# Designing a minibinder for glutathione-dependent formaldehyde-activating enzyme

The site on this Pseudomonadota enzyme posed a mixed chemical problem. Acidic side chains lay close to nonpolar ones and to loop backbone, so a binder had to cover greasy surface without cutting polar groups off from water or a partner. The starting design, an 89-residue minibinder, faced the site with its first two helices. All structures and outcomes here came from computation, and none was measured experimentally.

Target sequence: MSHSGNCLCGGVRYVLRGELGPITLCHCSQCRKAQGGAAAAVSPVCTAEFEITQGRDLLRAWESSPGKERVFCGRCGSPLYSRRVAETDFPRLRIGSLDAPVGPRPMSSSAARPTGT

Starting binder sequence: DDFDAIRYMLRRFKETLRKFERGEAAAEYVALFIFHITKYFERLGIYPELFRRMLREAVEAAGRSAEELIRLAKEFIRAAEEALREFGN

Computed backbone of the complex, before any changes:
Amino acid sequence: MSHSGNCLCGGVRYVLRGELGPITLCHCSQCRKAQGGAAAAVSPVCTAEFEITQGRDLLRAWESSPGKERVFCGRCGSPLYSRRVAETDFPRLRIGSLDAPVGPRPMSSSAARPTGT
Amino acid sequence: DDFDAIRYMLRRFKETLRKFERGEAAAEYVALFIFHITKYFERLGIYPELFRRMLREAVEAAGRSAEELIRLAKEFIRAAEEALREFGN
């Protein structure tokens, strides 16, 4: 199975040559501020299957808490993934950066959405 | 190829399991290794029902019992290595 994605400006591109891990919604304040939304939709992906194929020099990382880095496109600001220094095998991919849409399970997202939209 | 990917993932899994036994890793990472290795065996068509069952048991154990998760992880590694010897030369 293969997936691909990019940042908003298209400068950073990646491929995932493997499966997405279980998708979760994180409602913590860091994720809300980093994404500009009610939650971050994230999936653990295997480092060995994940490759930045374009624009690695555009990537910026910020240590949002001890031992945790948030990686984003330095040109357009798009969040791409986060990782922990102590556990490097499963970065948390921001699934909104995938070329094809995938959704988290609806039960955890309903409280933040307008009901009439 | 997928066999080489499984061999690499098993090496990383064994390291993570040692950390888990020492209280230095989260049960989630043990379950993630089992998940991703299972997907390789499913793609290869090698004992997919066996590996799916072991994954379900490991996910349940990860929320409940470290001792049971360790036992299941070791059983999983043994089954995966036997499958590699049988099919991956």

## The glycine loop and the acidic loop

The first design carried F35Y in helix 2, where the binder's Phe35 rested on the target's Gly21. The variant was predicted to bring neither gain nor loss and was not kept. Tyr35 reached the target's Pro22 and hydrogen-bonded to the backbone of Leu20, perhaps only repaying the cost of taking its hydroxyl out of water.

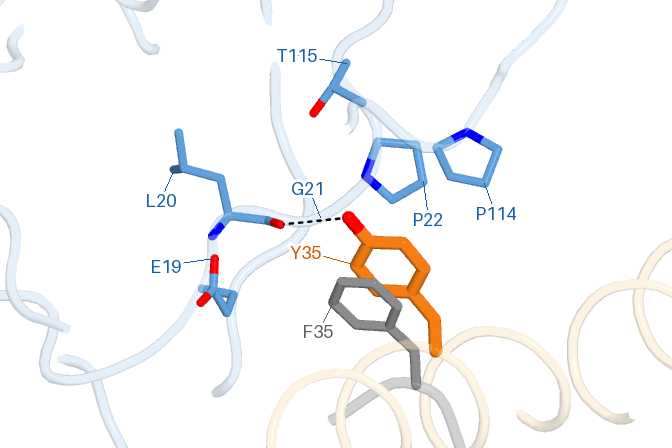
F35Y beside the target's Leu20, Gly21 and Pro22, with the old side chain gray, the new one orange and target residues blue. The close-ups each come from a single predicted structure, whose polar contacts are dashed; a bond that most other predictions lack is treated as absent in the text.

Y29H/F35N/R43F replaced helix 2 residues that lay against the target's Glu87, sat on Gly21 and grazed Met1, respectively. With these swaps, predicted affinity fell sharply, and the binder could not be placed reliably. Reduced aromatic packing may have contributed, but the effects could not be separated.

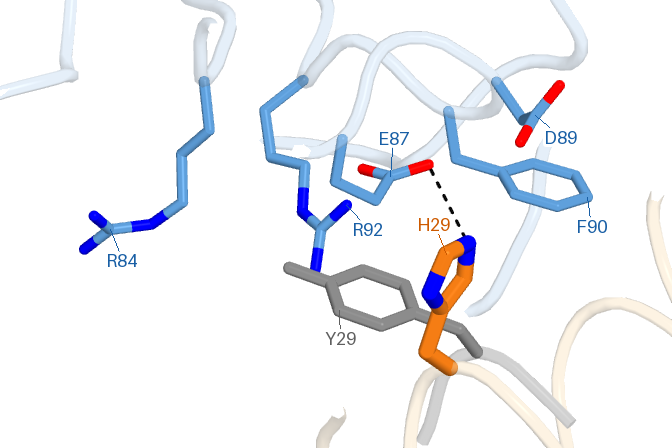
Y29H near the target's Glu87, Asp89 and Phe90.

R12Y changed a helix 1 arginine that packed against the target's Asp89 and formed a salt bridge with it. The binder's modelled hold loosened greatly, leaving no trustworthy pose. Tyrosine has no positive charge to offer a carboxylate, which probably explained the loss.

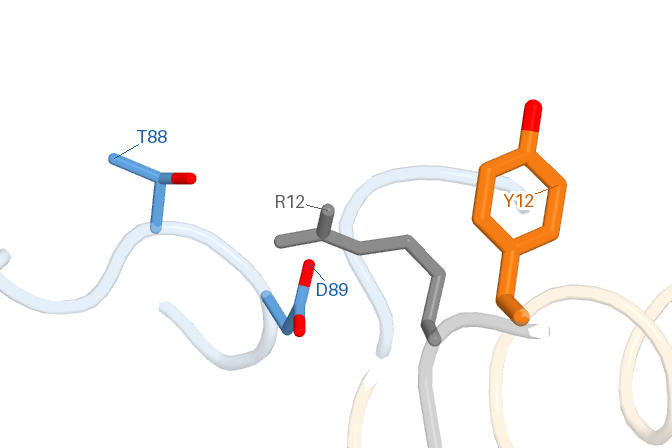
R12Y beside the target's Thr88 and Asp89.

## Along the binder's second helix

E28P/L32I/F33G altered the binder's salt bridge to the target's Arg92, its leucine on Pro44 and Phe90, and its phenylalanine on Asp89 and Phe90. The predicted complex weakened severely and had no dependable geometry. Proline and glycine both tend to destabilize helices, so the fold may have suffered along with the contacts.

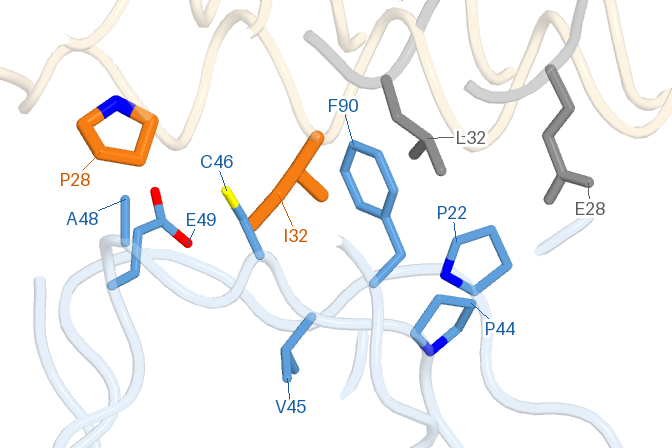
L32I and E28P, with the target's Pro22, Pro44 and Phe90.

Y40W replaced a tyrosine that packed on the target's Glu49 and hydrogen-bonded to it. The variant's predicted affinity was maintained, and the starting design remained the best so far. Trp40 made both kinds of contact, apparently trading one neutral aromatic donor for another.

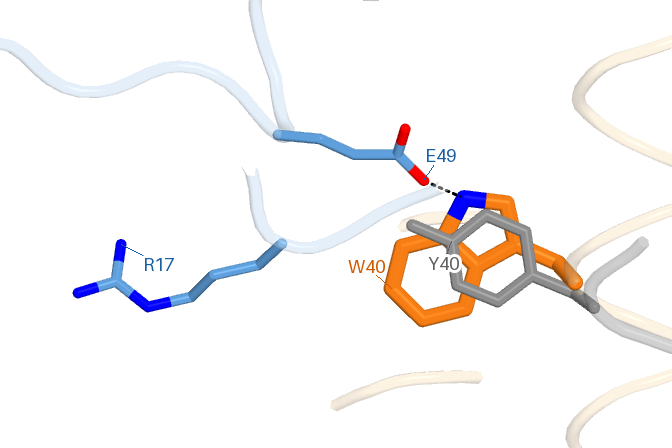
Y40W near the target's Arg17 and Glu49.

E28T/L32V/F33L again changed the residues that met the target's Arg92, Pro44, Phe90 and Asp89. The variant was dropped, as it was predicted to bind far worse. No reliable pose emerged. Keeping positions 32 and 33 hydrophobic seemed insufficient when both shrank and the charge at 28 was lost.

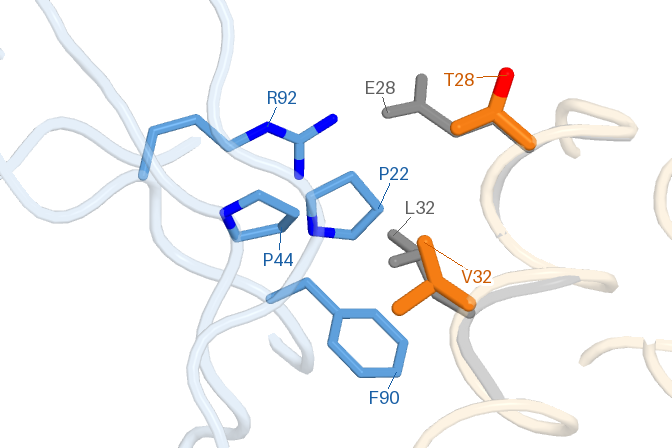
L32V and E28T, overlaid on the earlier design's pose, with the target's Pro44, Phe90 and Arg92.

F35Y/H36F/Y40R changed the binder's contacts with the target's Gly21, Phe90 and Glu49, respectively. Predicted affinity rose, and this became the best design so far. Tyr35 repeated its earlier contacts, while Phe36 spread across the target's Leu20, Gly21, Val45, Cys46 and Phe90. Arg40 formed a salt bridge with Glu49 and a hydrogen bond to the Arg17 backbone. Since F35Y alone had been neutral, broader nonpolar packing and the new charge pair were plausible causes, though neither was tested separately.

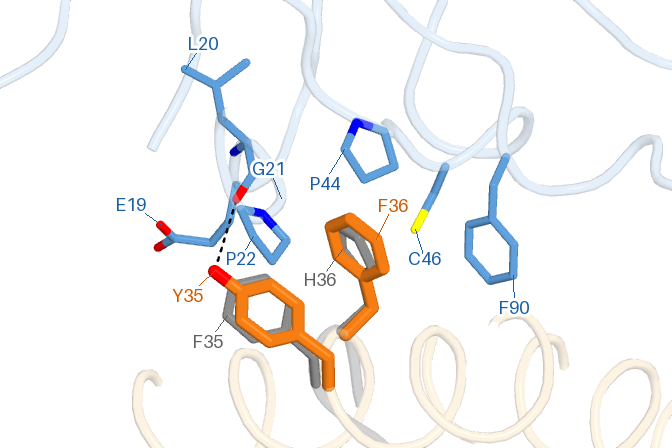
H36F and F35Y among the target's Leu20, Gly21, Pro22, Cys46 and Phe90.

F33I replaced the ring lying on the target's Asp89 and Phe90. The binder's predicted hold became much looser. Ile33 touched only Phe90. The binder's Tyr29 gained contacts with both target residues, including a hydrogen bond to Asp89, but its Phe36 lost Cys46. A compact, branched side chain apparently could not cover the same surface as a flat ring.

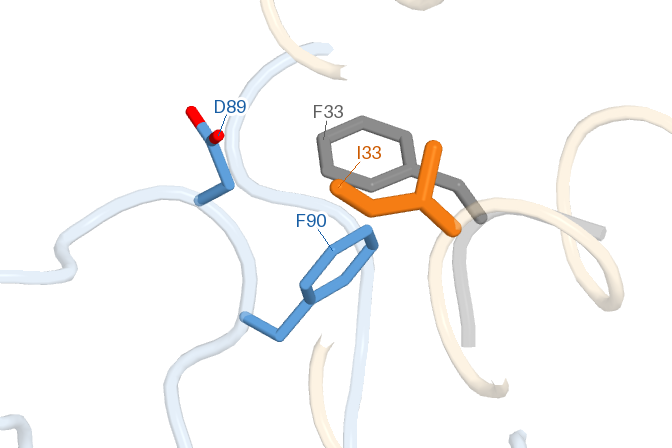
F33I against the target's Asp89 and Phe90.

## Around Glu49, Asp89 and Phe90

M9K changed a helix 1 methionine that by then touched the target's Cys46 and Phe90. Owing to this swap, the predicted complex strengthened greatly, giving a new best design so far. Lys9 kept the Cys46 contact and formed a salt bridge with Glu49, while the binder's Phe36 exchanged Val45 for Glu19. Lysine probably suited the spot because its hydrocarbon stem could pack while its tip reached the acid.

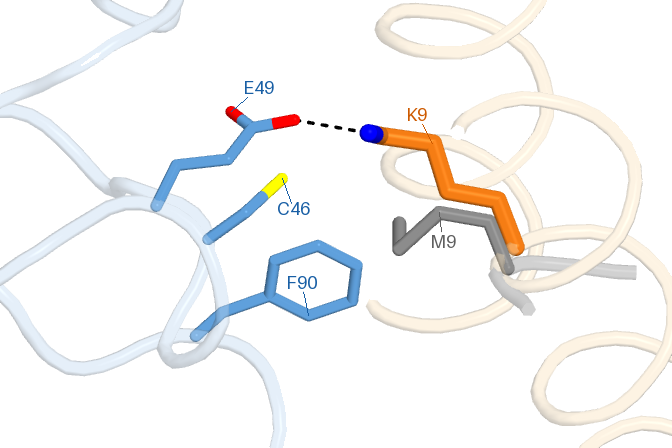
M9K with the target's Cys46, Glu49 and Phe90.

T16Y/R43Y replaced two marginal residues: the binder's Thr16 skimmed the target's Asp89, and its Arg43 brushed Met1 and Glu19. The variant's predicted affinity decreased, and it was set aside. Tyr16 packed on the target's Glu87 and Tyr43 on Met1, while the binder's Phe36 lost Glu19. The contacts did not clearly explain the decline.

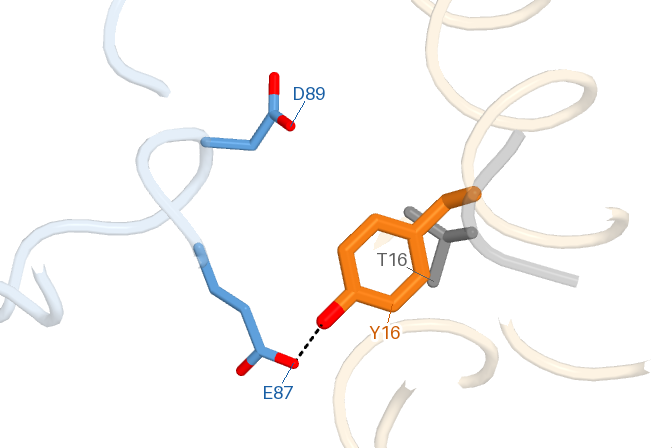
T16Y near the target's Glu87 and Asp89.

F33I was then tried with Lys9 present, again replacing the ring on the target's Asp89 and Phe90. It was predicted to bind far worse and was discarded. Ile33 retained only Phe90, and the binder's Arg12 stopped packing on Asp89. The same result in two backgrounds suggested that the ring's shape mattered.

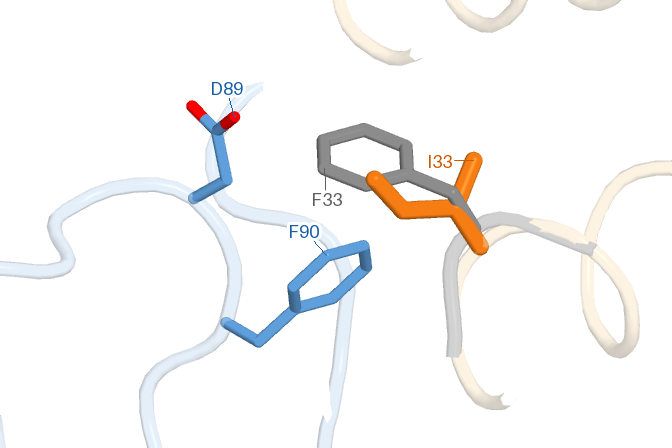
F33I beside the target's Asp89 and Phe90.

F33Y/Y35R/F36T changed three aromatics, which covered the target's Asp89 and Phe90, its Leu20 to Pro22 stretch, and the patch spanning Glu19, Cys46 and Phe90. Expected affinity dropped steeply, with no credible pose. Threonine was probably too small to replace Phe36, and tyrosine at 33 could not be judged by itself.

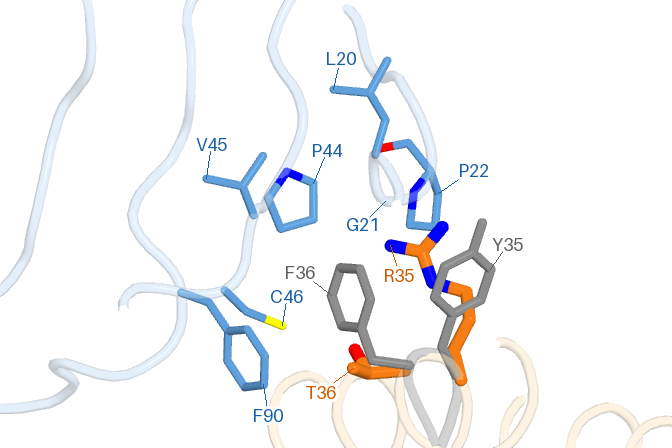
F36T and Y35R, overlaid on the earlier design's pose, with the target's Leu20, Gly21, Pro22, Cys46 and Phe90.

R12H/R40N/R43L removed three arginines, two paired with the target's Asp89 and Glu49 and one loosely near Met1 and Glu19. The modelled hold slackened greatly. His12 only grazed Asp89, Asn40 had no lasting partner, and Leu43 packed on Glu19, which the binder's Phe36 no longer reached. Losing two salt bridges was the likeliest cause.

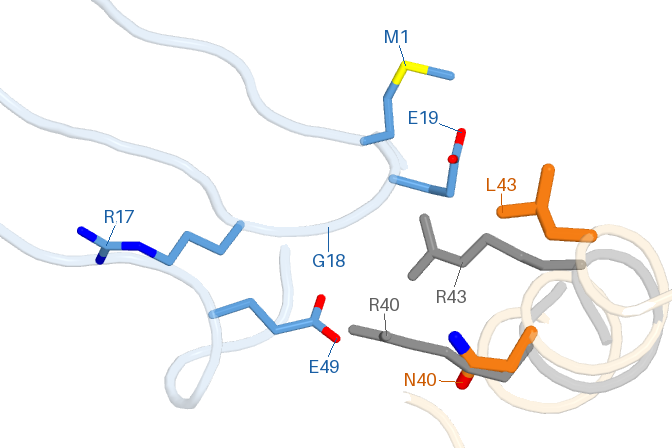
R40N and R43L near the target's Met1, Glu19 and Glu49.

K9P replaced the lysine that touched the target's Cys46 and paired with Glu49. The computed complex weakened greatly. Pro9 made no stable target contact, and the binder's Phe36 again lost Glu19. Proline removed the charge and may also have distorted helix 1.

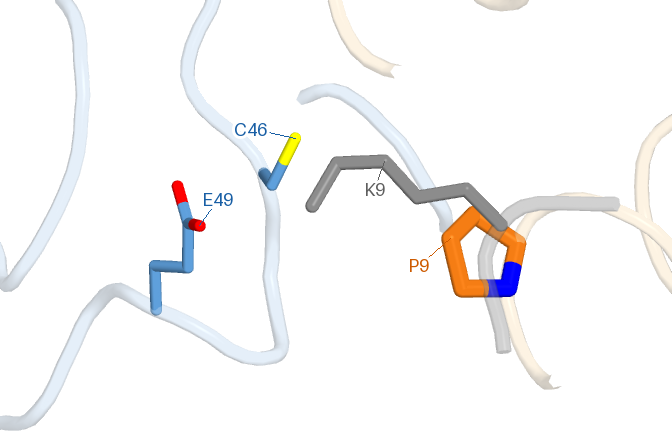
K9P with the target's Cys46 and Glu49.

K9R/F33I/F36H changed that same lysine and both phenylalanines bearing on the target's Phe90. The variant's predicted affinity fell drastically, and its pose was uncertain. F33I had been costly by itself, so this said little about arginine at 9.

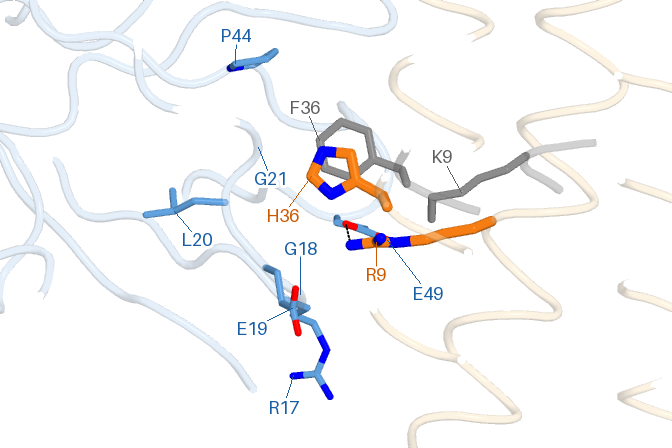
F36H and K9R near the target's Glu19, Leu20, Gly21 and Glu49.

R12K/F33L/R43H altered the salt bridge to the target's Asp89, the ring on Asp89 and Phe90, and the light contact with Met1 and Glu19. Predicted binding was far worse, and the design was dropped. Lys12 kept the bridge without the packing, Leu33 touched only Phe90, and His43 rested on Met1. The binder's Arg40 gained a bridge to Glu19. Charge pairing apparently could not offset thinner packing around Asp89.

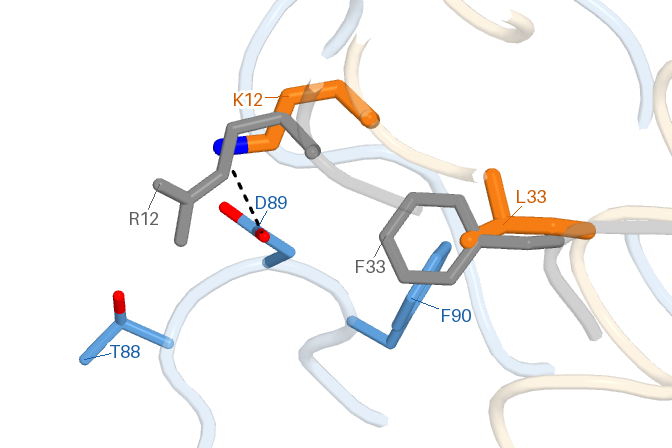
R12K and F33L beside the target's Thr88, Asp89 and Phe90.

## The nonpolar patch and its rim

L32K/F33H replaced the binder's leucine on the target's Pro44 and Phe90 and its phenylalanine on Asp89 and Phe90. Predicted affinity declined sharply, and no pose could be trusted. Burying a charge and a polar ring against nonpolar surface was probably unfavorable.

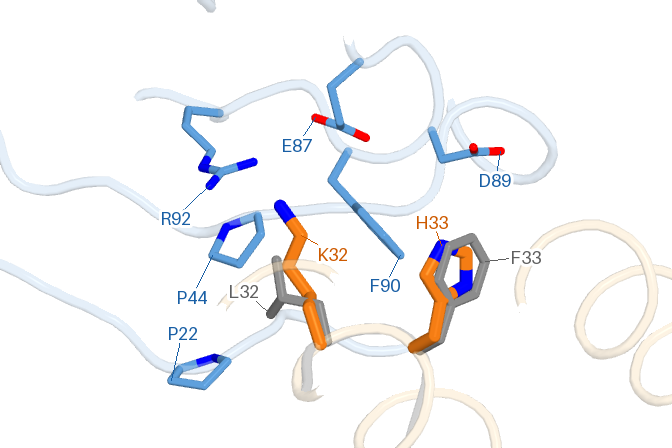
L32K and F33H, overlaid on the earlier design's pose, with the target's Pro44, Asp89 and Phe90.

L32M/F36H/R40K changed that leucine, the ring spanning the target's Glu19 to Gly21, Cys46 and Phe90, and an arginine paired with Glu49. The predicted hold loosened greatly. Met32 kept leucine's contacts and added the target's Arg92, and Lys40 preserved the salt bridge, but His36 reached only Cys46 and Phe90. That shrunken footprint was the most visible suspect, though it was not isolated.

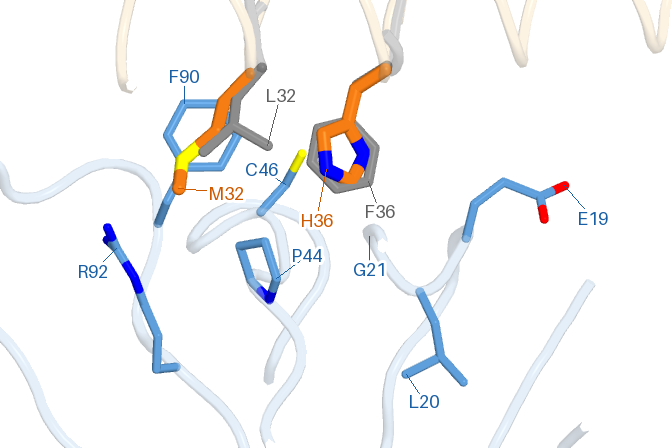
F36H and L32M among the target's Gly21, Pro44, Cys46, Phe90 and Arg92.

D1S/Y29A replaced the binder's first residue, which had no persistent target contact, and the tyrosine against the target's Glu87. The predicted complex strengthened, and both swaps were kept. Ser1 stayed clear of the target, while Ala29 lightly touched Glu87 and Phe90. The contacts did not explain the gain. Alanine's preference for helices or one less negative charge facing an acidic site might have helped.

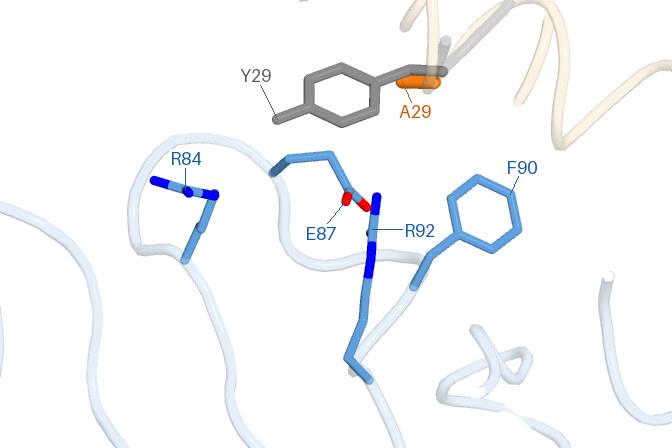
Y29A near the target's Glu87, Phe90 and Arg92.

## What the target asked of a binder

The best design overall carried D1S/M9K/Y29A/F35Y/H36F/Y40R. It had a confidently modelled interface and was predicted to bind far better than the starting design.

Final binder sequence: SDFDAIRYKLRRFKETLRKFERGEAAAEAVALFIYFITKRFERLGIYPELFRRMLREAVEAAGRSAEELIRLAKEFIRAAEEALREFGN

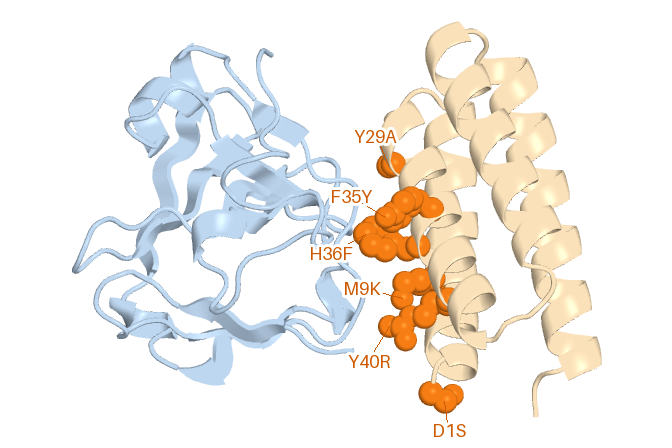
The final complex, with the target pale blue, the binder pale orange and side chains that differ from the start as orange spheres.

The predictions favored a nonpolar center flanked by positive charges. The binder's Leu32, Phe33 and Phe36 converged on the target's Phe90, with Phe36 extending to the Glu19 to Gly21 loop and Cys46. Around them, Lys9 and Arg40 paired with the target's Glu49, and Arg12 with Asp89. Single swaps gave the firmest support to Lys9, Arg12 and Phe33.

Leu32, Phe36, Arg40 and the bridge from the binder's Glu28 to the target's Arg92 were supported only by combined swaps. The binder's Tyr8, on the target's Ala48, and Lys39, on Glu19, went untested. Position 35 accepted phenylalanine or tyrosine over Gly21, and position 29 needed no large side chain.

The predictions argued against losing the ring at 33, making 32 or 36 polar, removing the positive charges at 9 and 12, or putting proline in the contact helices. Adding tyrosines together at the rim positions 16 and 43 also fared worse, despite creating new contacts.